# Fitting a minibinder to an MtaA/CmuA methyltransferase

The binder covered a largely nonpolar surface of the MtaA/CmuA methyltransferase from Desulfitobacterium hafniense, where exposed backbone ran between helices near both ends of the target chain. All structures and binding outcomes described here were computed, not measured.

Target sequence: MLDTILEPKRTFNFINELSSIPIEFAKAQFEAGADMITWADHVTSDLISAKLYEEFVLPIHKLAAAKLENRGPIILHICGNVMERLDLIKKTGFKIFHIDSRNDIQKAVELCSDNILLTGSINNPYTLTNGSTSDVKKEVRRNIEQGIKLISPECAIPFKVPNANLLELVNSIHRAPLSSLGKTKS

Starting binder, 67 residues: MRLRVRFFFDPSGDPHLFIAYRDDDSPYELLLVVNVSGASFEEALEVARNLARLLREARERARERRR

In silico complex, binder last:
């Protein structure tokens, strides 16, 4: 079945109506002195295909990034494996993308390095919450070797993460050798 | 050492803490985003204070171990 004629104006108006409240709320927060905010994903990669992301979500992300560009950096977070849509995500205009551990981090860094800063991707449930400090150390080192310079848990954390594992995040970034990716073309 | 703690709301109105850590002794930075939905304002402040204290302690321990 061929698609019928779509109404581009109606689709654009609908997207604008859905996005206006979050955008105005973000503006108010920057005006009140916020340095940075997170745009949390309303749809995960498990719920929406890359094609649907491009058609319906990407216009919202681009509009938000454009409307907020001069207010402060915005962290975009999308849960799940986003490898098929990274070329779209890097073109949103957001400055930081918060990536989780279900992705190929080294490839993501290579794909995104000139467009958007990646932060992540320390696994929350298996490493930060239920792992040992040795597990945290290994994963931080692996993320550094993969090219992450801004280390973070893969998503927002609840306050139940063991203190020892939070302390190890700091310890590990102080004891890590320079990434080989940081020594390009030498 | 530079440690920044900020409070913000995501587009859905859920409250979060943003905690950024940087120190001149490392080329890497740390970012924590903590969801504090369901916490009172005072509970969220206590979470922020406790995390800041832990990160300062961790930094001090890391400096001592480099000797």
């Amino acid at each position: 079945m061929l698609d019928t004629i779509l109404e581009p104006k109606r689709t654009f108006n609908f997207i604008n109506e859905l996005s206006s409240i979050p955008i105005e709320f973000a503006k108010a927060q920057f005006e009140a002195g916020a340095d940075m905010i997170t745009w949390a994903d309303h749809v995960t990669s498990d719920l929406i295909s890359a094609k649907l992301y491009e058609e319906f979500v990407l216009p919202i992300h681009k509009l938000a990034a454009a409307k907020l560009e001069n207010r402060g950096p915005i962290i975009l977070h999308i849960c799940g494996n986003v490898m098929e849509r990274l070329d779209l995500i890097k073109k949103t205009g957001f400055k930081i993308f918060h990536i989780d551990s279900r992705n190929d981090i080294q490839k993501a860094v290579e794909l995104c390095s000139d467009n958007i800063l990646l932060t992540g991707s320390i696994n929350n449930p298996y490493t930060l919450t239920n792992g040992s400090t040795s597990d945290v150390k290994k994963e931080v080192r692996r993320n550094i070797e993969q090219g992450i310079k801004l280390i973070s848990p893969e998503c927002a954390i609840p306050f139940k993460v063991p203190n020892a594992n939070l302390l190890e995040l700091v310890n590990s970034i102080h004891r890590a050798p320079l990434s080989s990716l940081g020594k390009t073309k030498s | 050492m530079r440690l920044r703690v900020r409070f913000f709301f995501d587009p859905s109105g859920d409250p979060h803490l943003f905690i950024a850590y940087r120190d001149d002794d490392s080329p890497y930075e740390l970012l924590l985003v903590v969801n504090v939905s369901g916490a009172s304002f005072e509970e969220a402040l206590e979470v922020a204070r406790n995390l800041a204290r832990l990160l300062r302690e961790a930094r001090e321990r890391a400096r001592e171990r480099r000797r």

The binder's third strand formed backbone hydrogen bonds with target K149, I151 and I157. Its helix lay along target N163 to H174, while its first strand reached target D35. Each trial changed the best design so far and was compared with it. All mutations refer to the binder.

## Trial 1: L31V+L32F

In the third strand, L31 rested against target L150 and L32 against target P153. Replacing both was predicted to diminish binding. F32 reached further, to target L166 and L169, but V31 lost its L150 contact and kept only the backbone bond to I151. The shorter valine may have left a gap, or the ring may have fitted awkwardly.

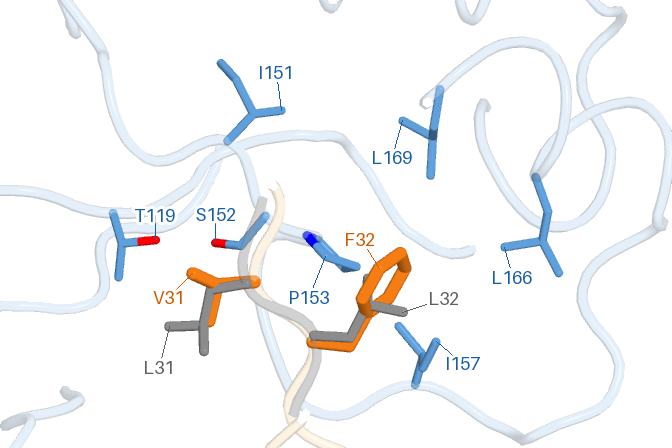
L31V+L32F near target I151, P153, L166 and L169, with old side chains gray, new ones orange and target residues blue. Throughout, dashed lines are the polar contacts of just the one model drawn; the text follows the consensus of the predictions, so the two can differ.

## Trial 2: E29M+V34I

Binder E29 paired its backbone with target K149 and I151, and V34, further along the strand, touched target I157. This variant was predicted to bind far worse. M29 preserved the backbone bonds and I34 added target F159, so the contacts did not readily explain the loss. Removing a negative charge near K149 may have contributed.

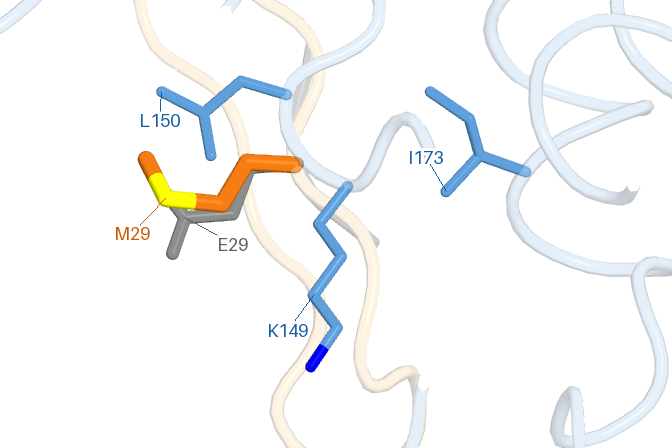
E29M beside target K149, L150 and I173.

## Trial 3: L32W+A58F

Strand residue L32 met target P153, while helix residue A58 faced target L167 and V170. Introducing aromatic rings at both was predicted to be severely damaging. No reliable bound arrangement emerged, so new contacts could not be assigned. One or both rings may have been too large for the available space.

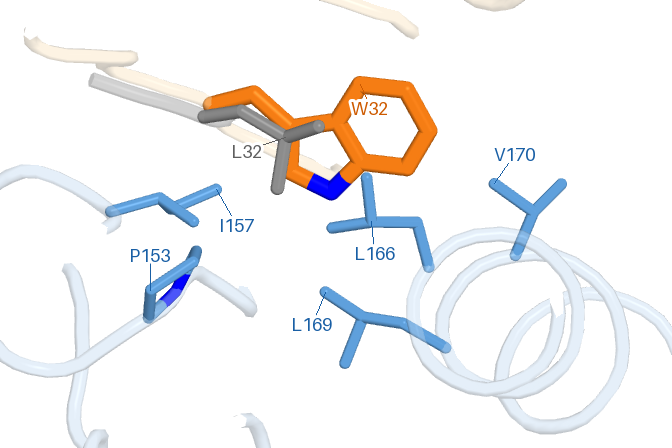
L32W with target P153, I157, L166, L169 and V170.

## Trial 4: F9R+L31M

In the first strand, F9 touched target F25 and Q29, with a backbone hydrogen bond to the latter. L31 lay against target L150. The pair was predicted to boost binding and was carried forward.

R9 retained the F25 contact and the backbone bond. M31 kept L150 and extended to target I75, H98, T119 and S152. Methionine's long, flexible side chain plausibly filled a recess that leucine and valine could not reach, although its effect was not separated from that of F9R.

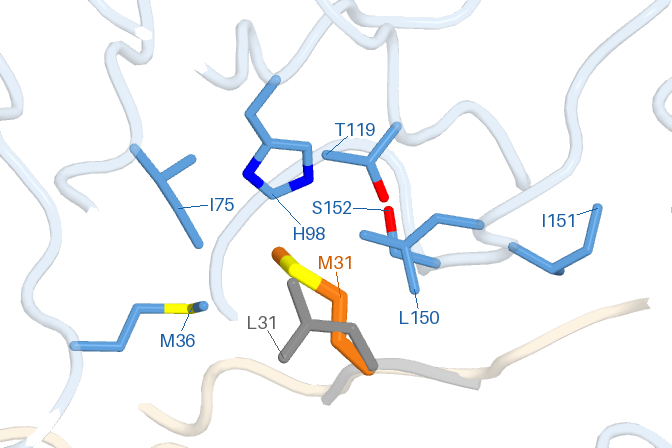
L31M among target I75, H98, T119, L150 and S152.

## Trial 5: L51F+E57L

On the binder's helix, L51 grazed target L166 and E57 had no lasting target contact. The resulting design was predicted to bind worse. F51 met target V170 and L57 brushed L167, but binder Y21, L54 and A58 each lost contact along that target helix. The added bulk may have disturbed how the helices lay together.

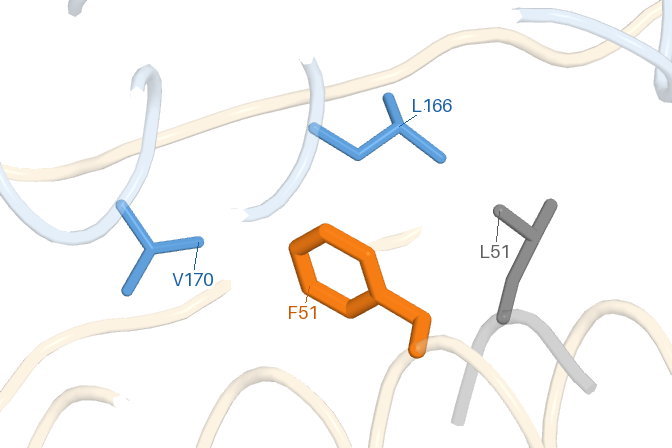
L51F beside target L166 and V170.

## Trial 6: P11L+L51F

Loop residue P11 sat against target P22 and W39, and L51 only skimmed target L166. Together the mutations were predicted to diminish binding. L11 kept proline's partners and F51 engaged L166 more fully, yet binder A58 again lost target L167. A second setback involving L51F cast suspicion on the ring, though losing proline's rigidity could also have mattered.

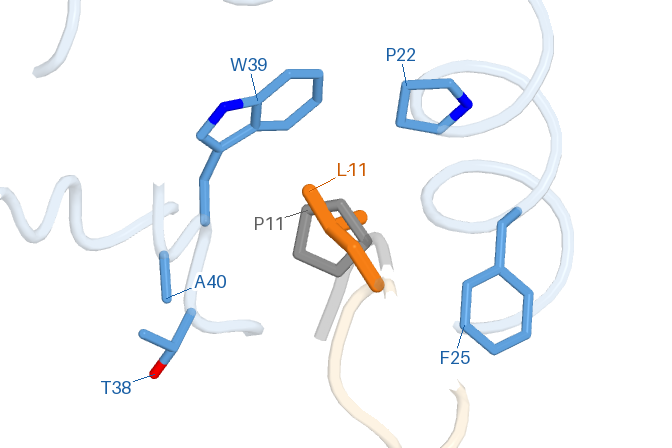
P11L near target P22, F25 and W39.

## Trial 7: L55Q+A62P

Within the binder's helix, L55 lightly touched target V170 and A62 rested on target H174. This combination was predicted to be highly damaging. Neither new residue held a target contact, and binder L54 and A58 lost target N163 and L167, respectively. Proline lacks the amide hydrogen needed for helical bonding and probably distorted the helix, while glutamine brought polarity to a nonpolar face.

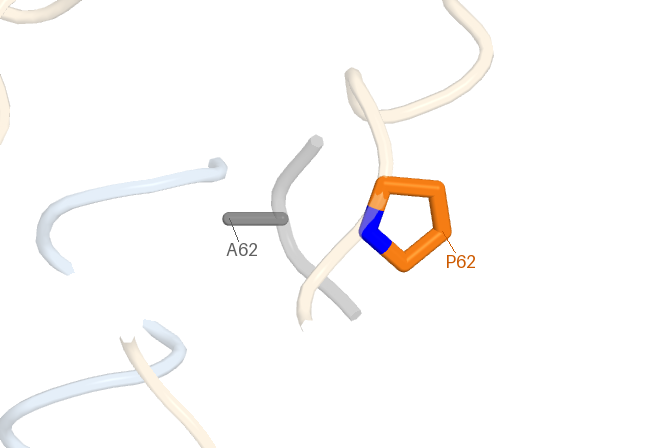
A62P, with the old binder laid onto the new pose and no target residue close enough to draw.

## Trial 8: D14N+V34W

D14, in the second strand, made slight contact with target H42, while V34 touched target I157 and F159. The variant was predicted to bind worse. N14 hydrogen-bonded to H42 and W34 added target L166, but binder N35 lost its backbone bond to I157. Tryptophan may have pushed the strand out of position, trading backbone pairing for side-chain contact.

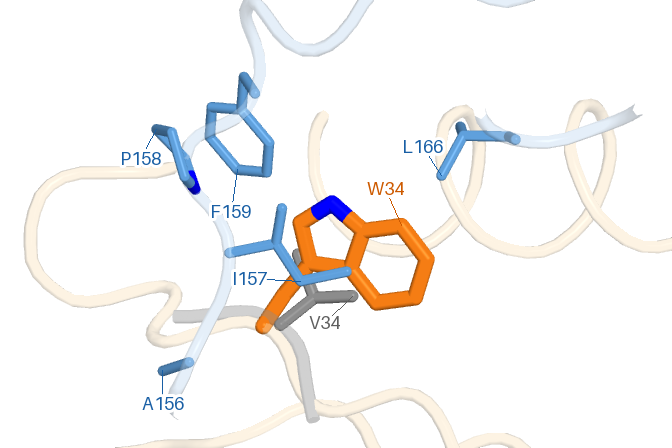
V34W against target I157, F159 and L166.

## Trial 9: D23N+A58K

Loop residue D23 contacted target H174, and A58 faced target L167 and V170. These mutations were predicted to diminish binding sharply. N23 still touched H174, whereas K58 gave up alanine's contacts and placed its positive charge near target R175. Binder A62 also lost H174. Crowding and charge repulsion were both plausible causes.

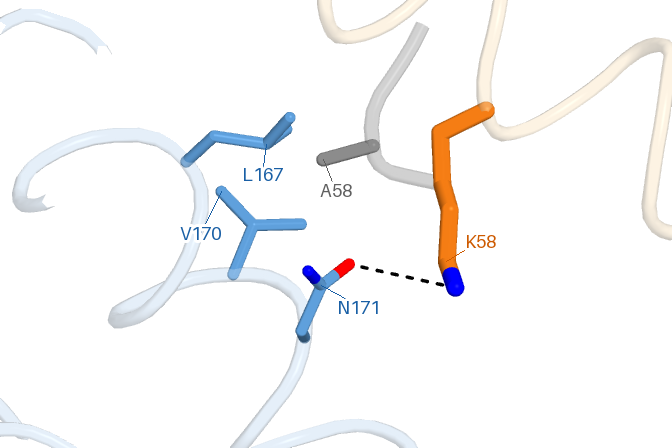
A58K near target L167, V170 and N171.

## Trial 10: R4D+D25E

R4, in the first strand, formed a salt bridge with target D35, and loop residue D25 grazed target H174. The changes were predicted to be tolerated, with binding about the same, and were not kept. E25 remained peripheral, while D4 put a negative charge beside D35. The indifference to charge reversal suggested that this bridge contributed little, perhaps because water screened it.

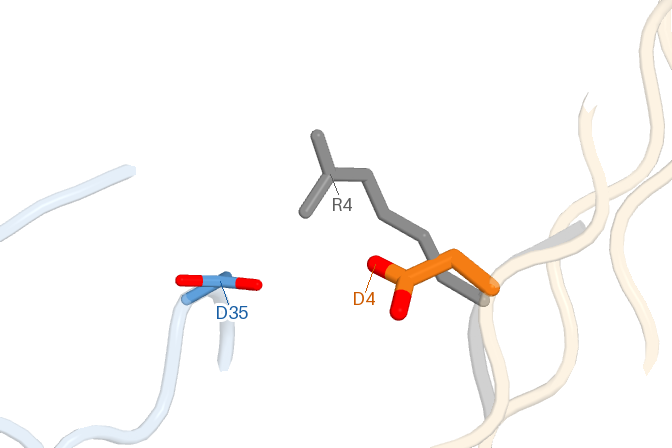
R4D beside target D35.

## Trial 11: L32N+L51E

Binder L32 lay against target P153, and L51 just reached target L166. With polar residues at both, the design was predicted to bind far worse. The model could not place it reliably on the target. Burying an amide or carboxylate without polar partners is costly, so either mutation could have undermined this hydrophobic region or the binder's own fold.

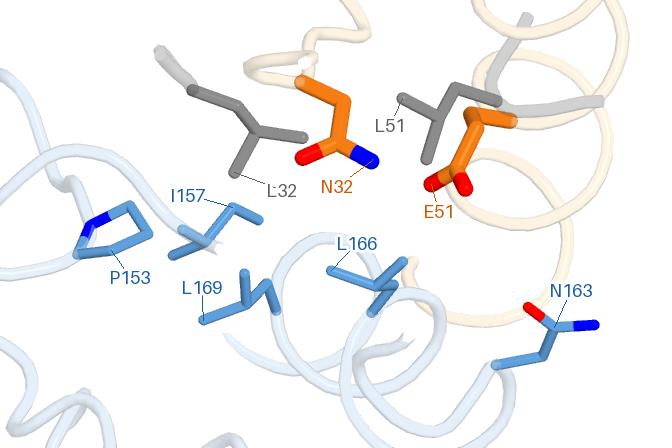
L32N+L51E, with the variant laid onto the earlier design's pose, near target P153, I157, N163, L166 and L169.

## Trial 12: F18V+L55F

From the second strand, F18 touched target M36 and I75, while helix residue L55 brushed target V170. This pairing was predicted to be damaging. F55 made fuller contact with V170, but V18 no longer reached I75, and binder M31 lost target H98. Shrinking position 18 may have loosened the packing around M31, though the new ring could also have been at fault.

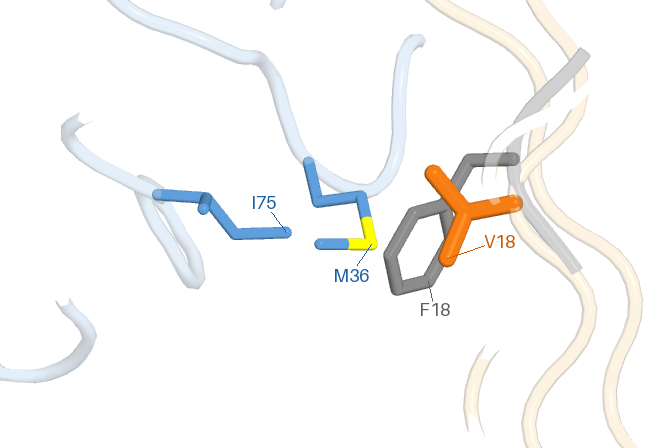
F18V with target M36 and I75.

## Trial 13: P27A+A58V

Loop residue P27 had no persistent target contact, and A58 sat against target L167 and V170. The substitutions were predicted to diminish binding greatly. A27 grazed target L178 and V58 kept alanine's partners, but binder A62 lost target H174. These modest shifts explained little. Valine's branching may have held the helices apart, or the loop may have needed proline's stiffness.

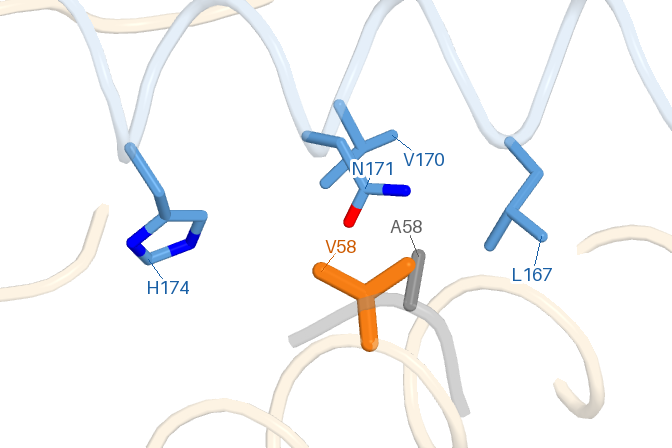
A58V near target L167, V170, N171 and H174.

## Trial 14: S26L+V47F

Loop residue S26 touched target H174 and hydrogen-bonded to the backbone of I173. On the helix, V47 met target F159. The pair was predicted to be advantageous and joined F9R+L31M in the best design so far.

L26 gave up the hydrogen bond but stayed against H174, while F47 spanned target F159 and L166. Binder L30 gained target I173, and binder N35 added a backbone bond to F159, although R9 lost target F25 and Q29. Better nonpolar coverage and extended backbone pairing probably outweighed the losses, with neither mutation's share isolated.

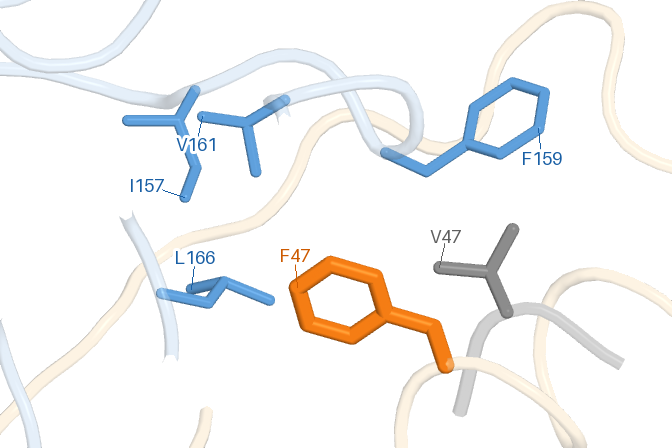
V47F among target I157, F159, V161 and L166.

## Trial 15: V33Q+A58H

Strand residue V33 touched target A156 and paired its backbone with I157. A58 now nestled against target V170, N171 and H174. The new design was predicted to bind much worse. Q33 and H58 kept those contacts and added hydrogen bonds to target T38 and N171, respectively, but binder L30, N50 and L54 each lost a contact with the target helix. As with the earlier enlargements of A58, lack of room was a plausible cause.

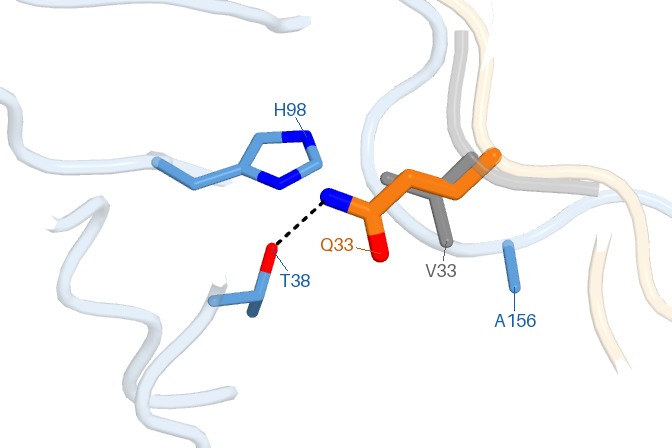
V33Q near target T38, H98 and A156.

## Trial 16: R6M+R66Q

In the first strand, R6 formed a salt bridge with target D35. At the helix end, R66 hydrogen-bonded to the backbone of target H174. Replacing both was predicted to be tolerated, with no clear change in binding, and neither mutation was retained. M6 touched target A34 and Q66 touched target L178. The original bonds may have been dispensable, or the new contacts may have compensated.

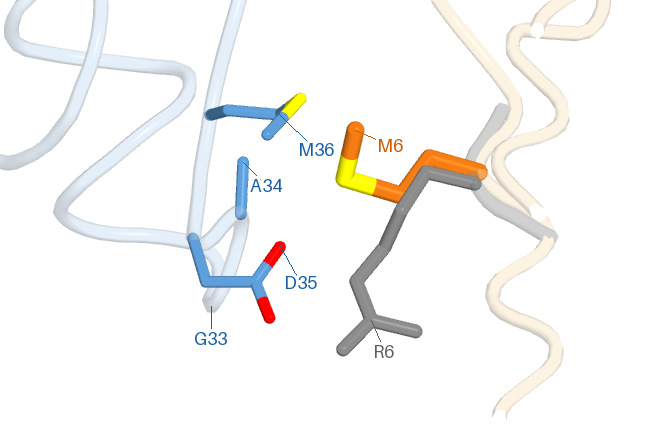
R6M beside target G33, A34, D35 and M36.

## The resulting design

The best design overall came from trial 14 and carried F9R+S26L+L31M+V47F. It was predicted to bind far better than the start, with a confidently modelled interface.

Final sequence: MRLRVRFFRDPSGDPHLFIAYRDDDLPYELMLVVNVSGASFEEALEFARNLARLLREARERARERRR

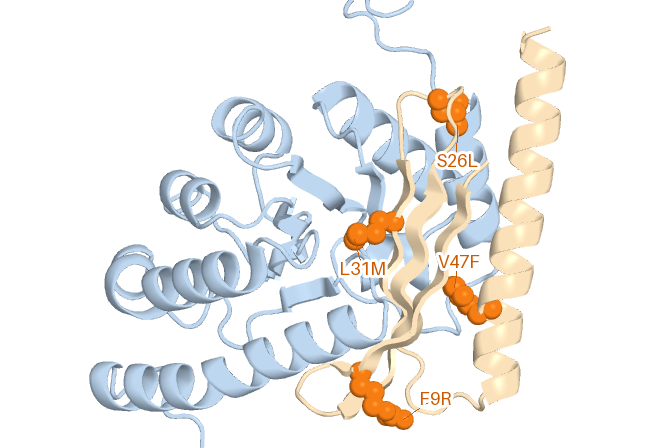
The final complex, with the target pale blue, the binder pale orange and side chains that differ from the start as orange spheres.

## What the predictions favored

The predictions favored a binder strand, residues 29 to 35, paired with the backbone of target K149, I151, I157 and F159. Around it, they preferred flexible methionine at binder 31 near target H98, T119 and L150, phenylalanine at 18 over M36 and I75, phenylalanine at 47 against F159 and L166, and leucine at 26 beside H174. Because mutations came in pairs, each preference remained an inference.

Elsewhere, restraint was favored: leucine at binder 32, 51 and 55, valine at 34, and alanine at 58 and 62, close against the target helix. Salt bridges to target D35 appeared individually expendable. The changes to avoid were enlargement of A58, proline within the helix, polar groups in the hydrophobic center, and bulk that gained a local contact at the expense of backbone pairing.